User: The target is an HTH arsR-type domain-containing protein from bacteria.

Target sequence: MSDKLLESQAAVFKALGHPSRLLMVKALAGGERCVCELRTLVGADMSTVSKHLTVLKNAGVVEADRRGNNIYYRLVLTCLSGVFTCLDADSRCPGVQRPGKCSCS

Starting nanobody, numbered sequentially along its chain: QVQLQESGGGLVQAGGSLRLSCAVSGIAIRNYWLYWYRQAPGKQRELVAIILSYDRTNYADSAKGRFTISRDNTKNTVYLQMDNLKPEDTAVYYCNATEGFLNYWGQGTQVTVSS

Predicted complex (target, then binder):
């Protein structure tokens, strides 16, 4: 039971462990987007983007919603916003002005 | 209060050029992902161009090679240079700024390309 939970949680981090997937997930934190927009965001062909979205969907990070000829994706694992806030805050430390401690909080 | 104001739209003949500007107040654009979208009558809004961290840019296929997104952080302004314009580029163009859950839109500027 606990091994299954750790495997599930590890799968989420594996799904986030690609720059294109992370880019799309961060964009989806601001609202749902159609797959065509996600393709433009990533700058890759549709087959590559579709594979990335499948990885995210299978890990429970995003969901798809078909609307006519368009497919929209939304972020469902919304707790990731806290992770991105932490990581973004760390990268926004004023290292040029005041190299010093930055913390996740 | 955050405000995005587009300008530079208008009527232009096919093959011509326009430069759109998006003046931003209330936030520093340096910290935001910046986008240009467009929407033609009866069509869904379409992402045209994006500029990310360290001026990384991407473009929709319809815009590649003709449009250039840029920004001037000191003027807090985003630009879209549009060259070799075609009638199918006719649309209302919107700038957009995002950071995490924050998502700000301009009111749009009309671009009309005549044959």
């Amino acid at each position: 039971m606990s091994d299954k939970l750790l495997e599930s949680q590890a799968a989420v981090f594996k799904a986030l462990g690609h720059p294109s997937r992370l880019l799309m997930v961060k964009a989806l934190a601001g609202g749902e987007r159609c797959v065509c927009e996600l393709r433009t965001l990533v700058g890759a062909d549709m087959s590559t983007v579709s594979k990335h979205l499948t990885v995210l969907k299978n890990a429970g990070v995003v969901e798809a919603d078909r609307r006519g000829n368009n497919i929209y994706y939304r972020l469902v694992l919304t707790c990731l916003s806290g992770v991105f806030t932490c990581l973004d805050a760390d990268s926004r430390c004023p290292g040029v002005q005041r190299p010093g401690k930055c913390s996740c909080s | 209060q955050v405000q995005l104001q587009e300008s530079g739209g208008g009527l232009v003949q096919a093959g011509g050029s326009l430069r759109l500007s998006c003046a931003v107040s209330g936030i520093a654009i340096r910290n935001y992902w910046l986008y240009w979208y467009r929407q033609a009558p009866g069509k869904q809004r379409e992402l045209v161009a994006i500029i990310l961290s360290y001026d990384r840019t991407n473009y929709a296929d319809s815009a590649k090679g003709r449009f250039t997104i840029s920004r001037d952080n000191t003027k807090n302004t985003v630009y879209l240079q549009m060259d070799n314009l075609k009638p199918e580029d006719t649309a209302v163009y919107y700038c957009n700024a995002t950071e995490g859950f924050l998502n700000y839109w301009g009111q749009g500027t009309q671009v009309t390309v005549s044959s």

All structures and binding effects here are computed, not measured.

Does the nanobody with L52Y, Y59T and E99P retain less affinity than the starting design?

Model: Yes, it is predicted to retain far less. Originally, L52 in CDR2 rests against target L23, Y59 grazes target T40, and E99 in CDR3 forms a salt bridge with target R92. The variant cannot be placed reliably on the target, so the damage can't be traced to any one mutation. None is kept.

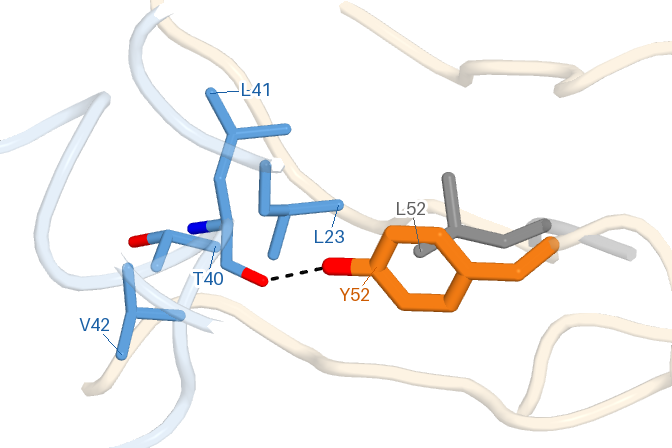
L52Y near target L23, T40 and L41, with the old side chain gray, the new one orange and target residues blue. Throughout, dashed lines are the polar contacts of just the one model drawn; the text counts only contacts that most of the models share.

User: Is N58W with Y59K favourable or unfavourable for binding?

Model: Strongly unfavourable, by prediction. The binder's N58 hydrogen-bonds to the backbone of target L41, next to Y59's light touch on target T40. A bulky tryptophan might disrupt that bond, but the pair yields no dependable structure to check. The starting design stays.

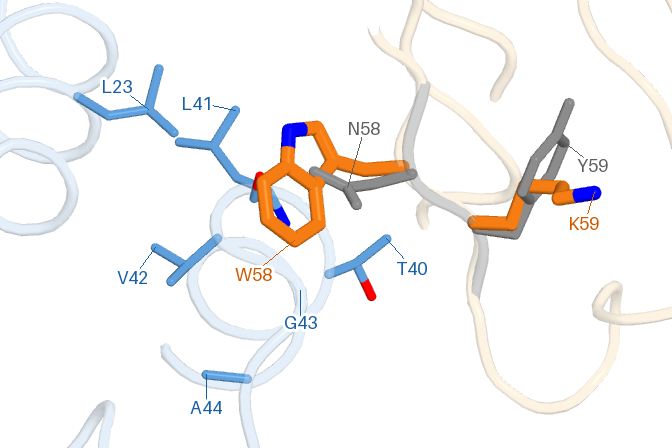
N58W and Y59K, overlaid on the earlier design's pose, near target T40, L41 and V42.

User: Would E99R with F101Y bind weaker or stronger?

Model: Stronger, the prediction says. E99 pairs with target R92 but also lies near the negative target D88. Arginine removes that repulsion while giving up the salt bridge and bringing two positive charges together. F101 nestles against target A29 and S81, whereas Y101 only skims target A29 and G30. These contacts don't readily explain the gain. Both mutations enter the best design so far.

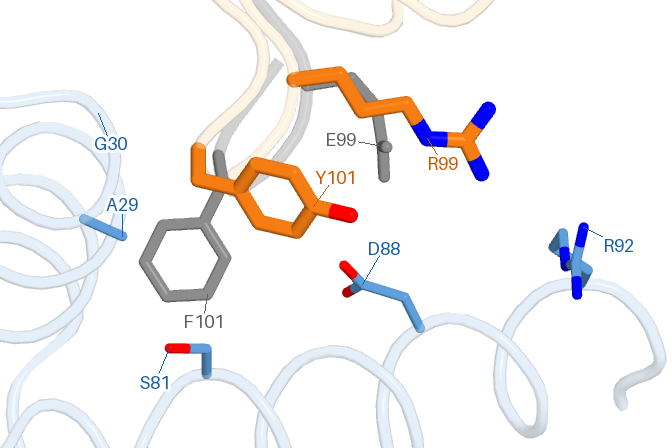
E99R and F101Y with target A29, G30, S81, D88 and R92.

User: Does Y59N raise binding?

Model: It doesn't; it lowers predicted binding and is dropped. Both side chains only brush target T40, so the contacts offer little explanation. The larger, more hydrophobic tyrosine may help support the nanobody's own structure around CDR2.

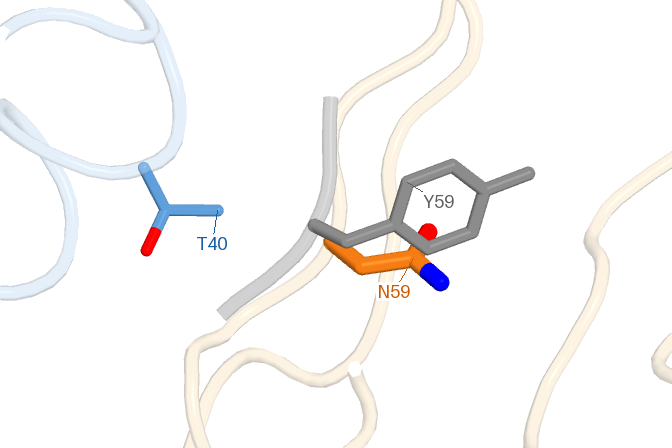
Y59N beside target T40.

User: Does G100I retain less affinity than the best design so far?

Model: Yes, much less in the model. The binder's G100 makes a backbone-to-backbone hydrogen bond with target G30. Isoleucine loses it and leans on target S81 and F84, while binder Y101 also reaches that serine. Possibly a stiff, branched residue shifts CDR3 without supplying a polar contact in exchange. Glycine stays.

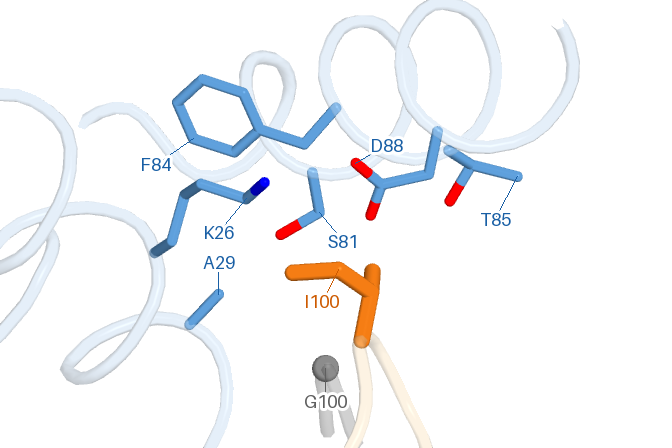
G100I among target A29, S81, F84 and D88.

User: State whether N58R is favourable or unfavourable.

Model: Favourable, as computed. Arginine preserves the hydrogen bond to the backbone of target L41 and also lies along target T40 and L41. Its long stem probably adds packing while its tip acts as the hydrogen-bond donor. Elsewhere, binder Y35 gains contact with target R33, and binder L52 leaves target L23. N58R is carried forward.

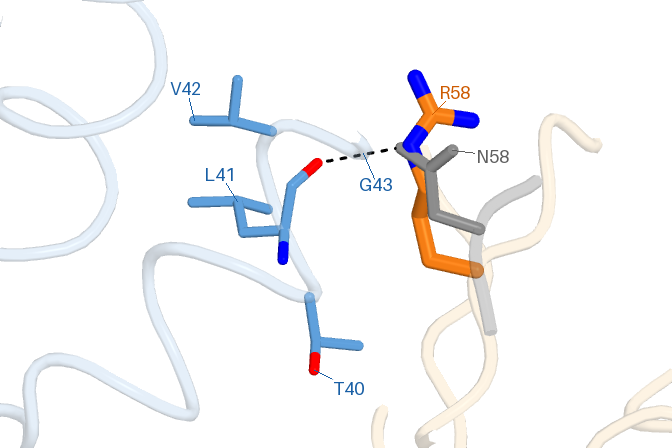
N58R alongside target T40, L41, V42 and G43.

User: Would I50T, R58K and T98S together bind weaker or stronger?

Model: Weaker is the expectation. In CDR2, T50 still meets target L41 as isoleucine does, and in CDR3, S98 remains as marginal to target R33 as threonine. K58 touches target L41 but loses the backbone bond and the contact with target T40. Binder Y35 also parts from target R33. Lysine is a plausible culprit, though this trial doesn't isolate it. All three are discarded.

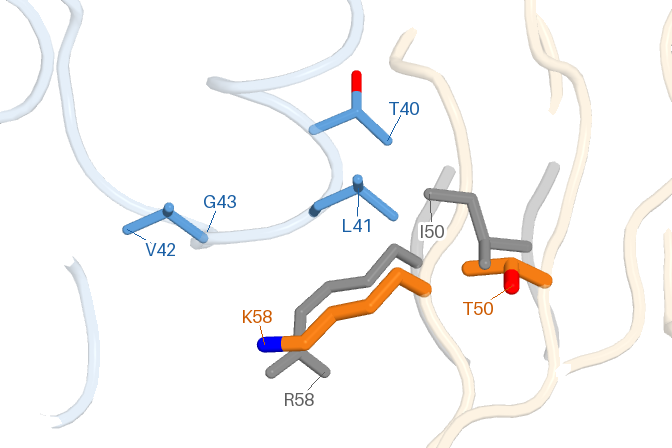
R58K and I50T near target T40 and L41.

User: Say whether T98S with N103T raises binding.

Model: It doesn't; modelled binding falls. S98 gives up threonine's faint contact with target R33. In CDR3, N103 hydrogen-bonds to the backbone of target G30, which T103 merely grazes, perhaps because it is too short. Binder Y35 loses target R33, although binder L52 regains target L23. Neither mutation is kept.

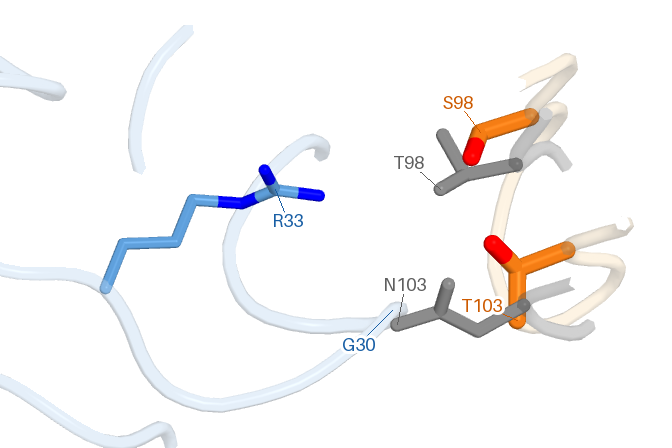
N103T and T98S with target G30 and R33.

User: Does the variant with Y101F and N103Y retain less affinity?

Model: Yes, its predicted affinity is far lower. Unlike the loosely engaged Y101, F101 settles against target A29, L75, L80, S81 and F84. But Y103 rests on target G30 without asparagine's hydrogen bond. The bonds from binder G100 to target G30 and binder Q44 to target N70 also vanish. The added hydrophobic packing apparently can't repay these losses, and the pair is dropped.

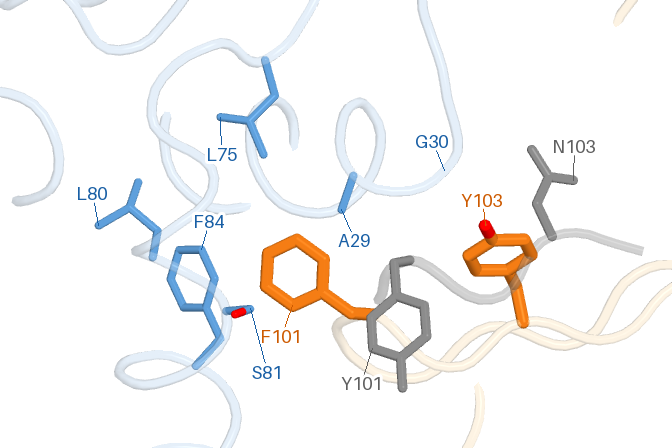
Y101F and N103Y near target A29, G30, L75, L80, S81 and F84.

User: Are W33Q, R58Q and T98D together favourable or unfavourable?

Model: Very unfavourable, according to the prediction. W33 in CDR1 normally covers target L23, K26 and A27, R58 holds target T40 and L41, and T98 just reaches target R33. Removing two large contact residues could be costly, but no trustworthy bound arrangement emerges to confirm that. The best design so far stands.

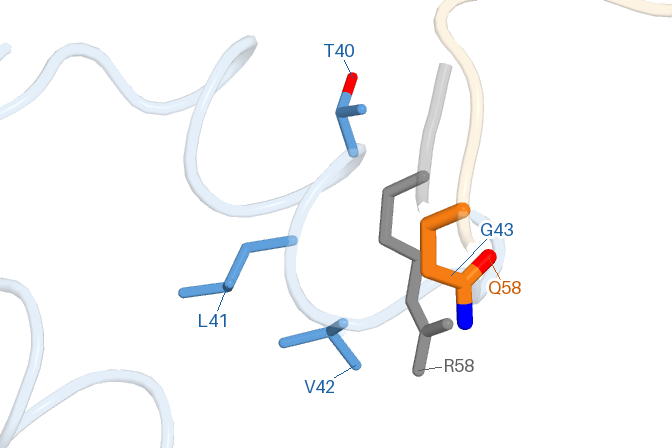
R58Q beside target T40, L41, V42 and G43.

User: Would G100H with N103Y bind weaker or stronger?

Model: Much weaker, as modelled. H100 trades glycine's backbone bond to target G30 for contact with target F84, T85 and D88, including a hydrogen bond to the aspartate. Y103 touches target G30 but loses asparagine's bond to it. Losing both bonds may leave CDR3 poorly anchored, although the two effects aren't separated here. The pair is set aside.

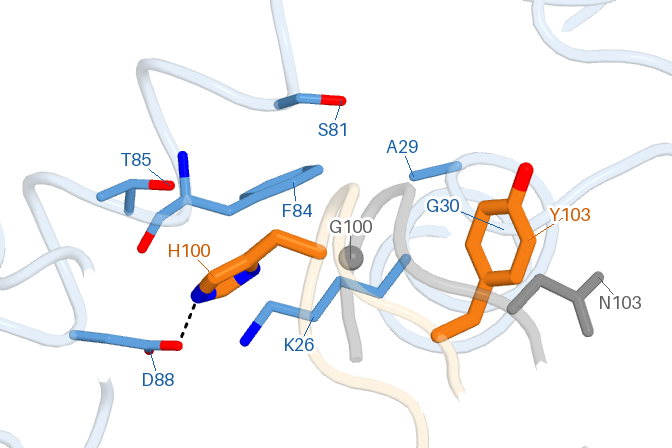
G100H and N103Y with target G30, F84, T85 and D88.

User: Do Y54S, T98Q and G100H together raise binding?

Model: They do, in the prediction. Where T98 hardly reaches target R33, Q98 hydrogen-bonds to it and to the backbone of target K26 and A27, while fitting against target A27 and G30. Glutamine's length and its amide, both donor and acceptor, seem well suited here. H100 gives up glycine's backbone bond but meets target F84 and hydrogen-bonds to target D88. Binder position 54 has no lasting contact either way. Credit can't be divided, and all three are carried forward.

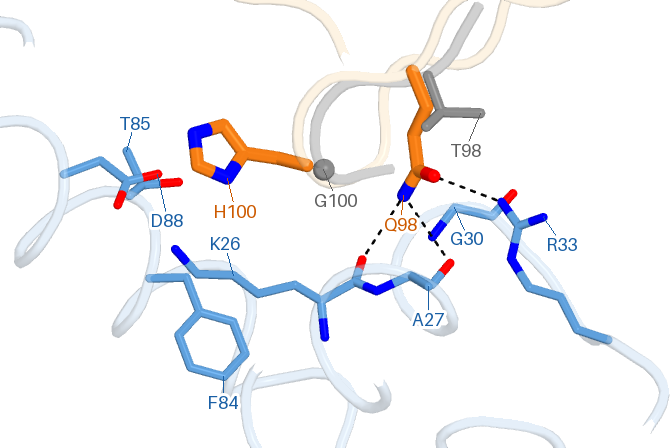
G100H and T98Q among target K26, A27, G30, R33, F84 and D88.

User: Does S53D retain less affinity than the best design so far?

Model: No, it is expected to retain about the same. Neither serine nor aspartate at this CDR2 position engages the target consistently, which probably explains why the charge is tolerated. Binder H100 picks up target T85 without evident benefit. S53 stays.

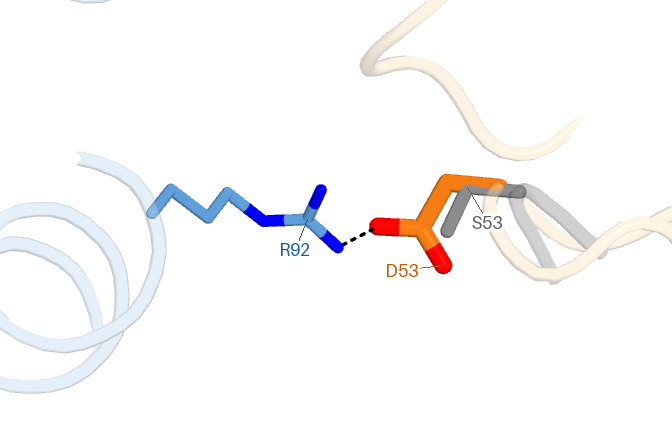
S53D with target R92.

User: Is R30S favourable or unfavourable?

Model: Neither; it looks neutral in the model. This CDR1 position has no stable hold on the target before or after, so its positive charge seems dispensable. Binder H100 again adds target T85, and the mutation isn't adopted.

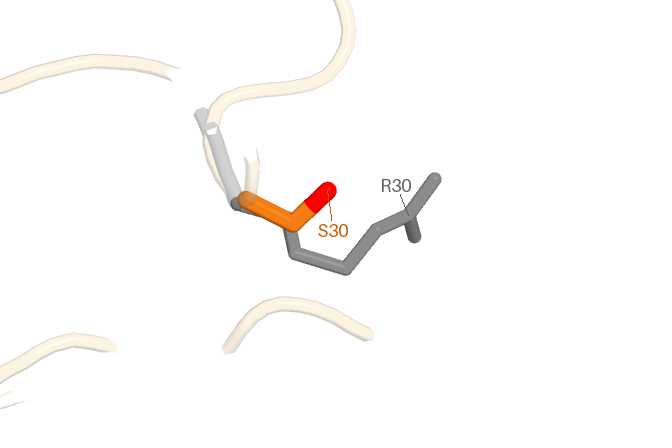
R30S, with no target residue close enough to be drawn.

User: Would Y59L bind weaker or stronger?

Model: Probably neither; predicted binding is roughly equal. Leucine, like tyrosine, only skims target T40. Since asparagine fares worse in an earlier background, hydrophobic bulk may matter more here than the aromatic ring. Y59 remains.

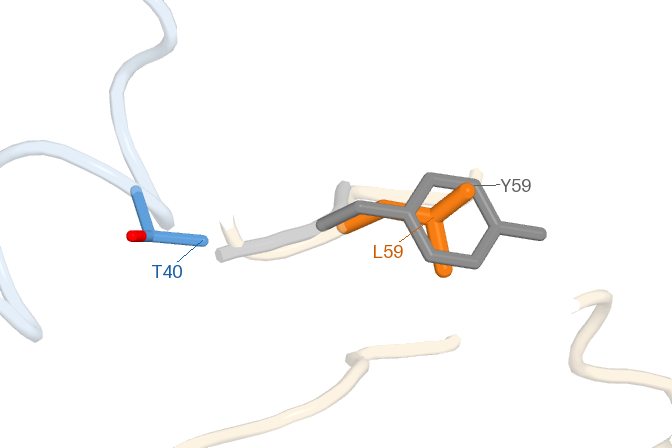
Y59L next to target T40.

User: Say whether R58N with H100Y raises binding.

Model: It doesn't; computed binding is flat. N58 keeps the bond to the backbone of target L41 but sheds arginine's packing. Y100 keeps histidine's contacts with target F84 and D88, adds target T85 and restores the backbone bond to target G30. Binder R56 also bonds to the backbone of target V42. These gains may offset a loss at position 58. Neither mutation is kept.

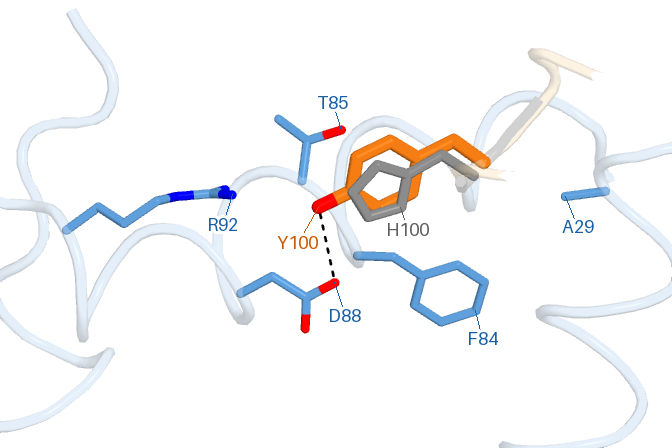
H100Y near target F84, T85 and D88.

User: Which design is best overall, and what does this target want from a binder?

Model: The best carries Y54S, N58R, T98Q, E99R, G100H and F101Y. It is predicted to bind far better than the start, with a confidently modelled interface.

Final sequence: QVQLQESGGGLVQAGGSLRLSCAVSGIAIRNYWLYWYRQAPGKQRELVAIILSSDRTRYADSAKGRFTISRDNTKNTVYLQMDNLKPEDTAVYYCNAQRHYLNYWGQGTQVTVSS

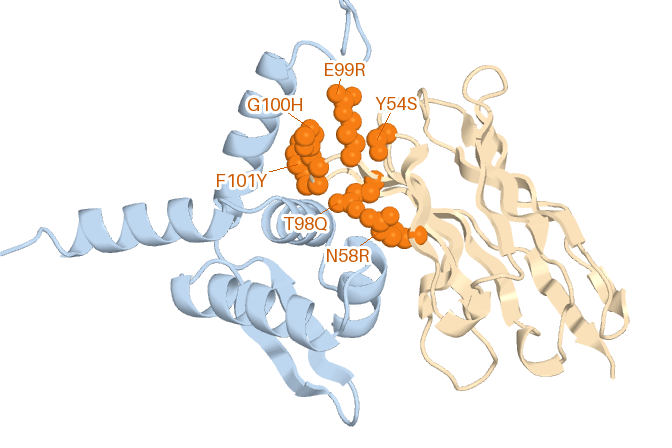
The whole final complex, with the target pale blue, the binder pale orange and side chains that differ from the start as orange spheres.

The predictions favour side chains that combine packing with hydrogen bonds, especially to the target's backbone: arginine at 58 for target T40 and L41, and glutamine at 98 for target K26, A27 and R33. They also favour keeping N103 bonded to target G30. Alongside Q98, a polar ring at 100, histidine or possibly tyrosine, suits target F84 and D88.

Aromatic and hydrophobic binder residues provide further packing: W33 on target L23, K26 and A27, Y35 on target R33, and I50 on target L41. The framework contributes too. Y37 hydrogen-bonds to target R33 and E37, Q44 bonds to target N70 and Y72, L47 rests on target E37 and T40, and D61 forms a salt bridge with target R39.

Binder positions 30 and 53 tolerate the mutations tried, and 59 accepts leucine. The predictions argue against isoleucine at 100 and asparagine at 59. Less certainly, because the evidence comes from combined mutations, they disfavour replacing W33 or N103, or putting tryptophan, lysine or glutamine at 58.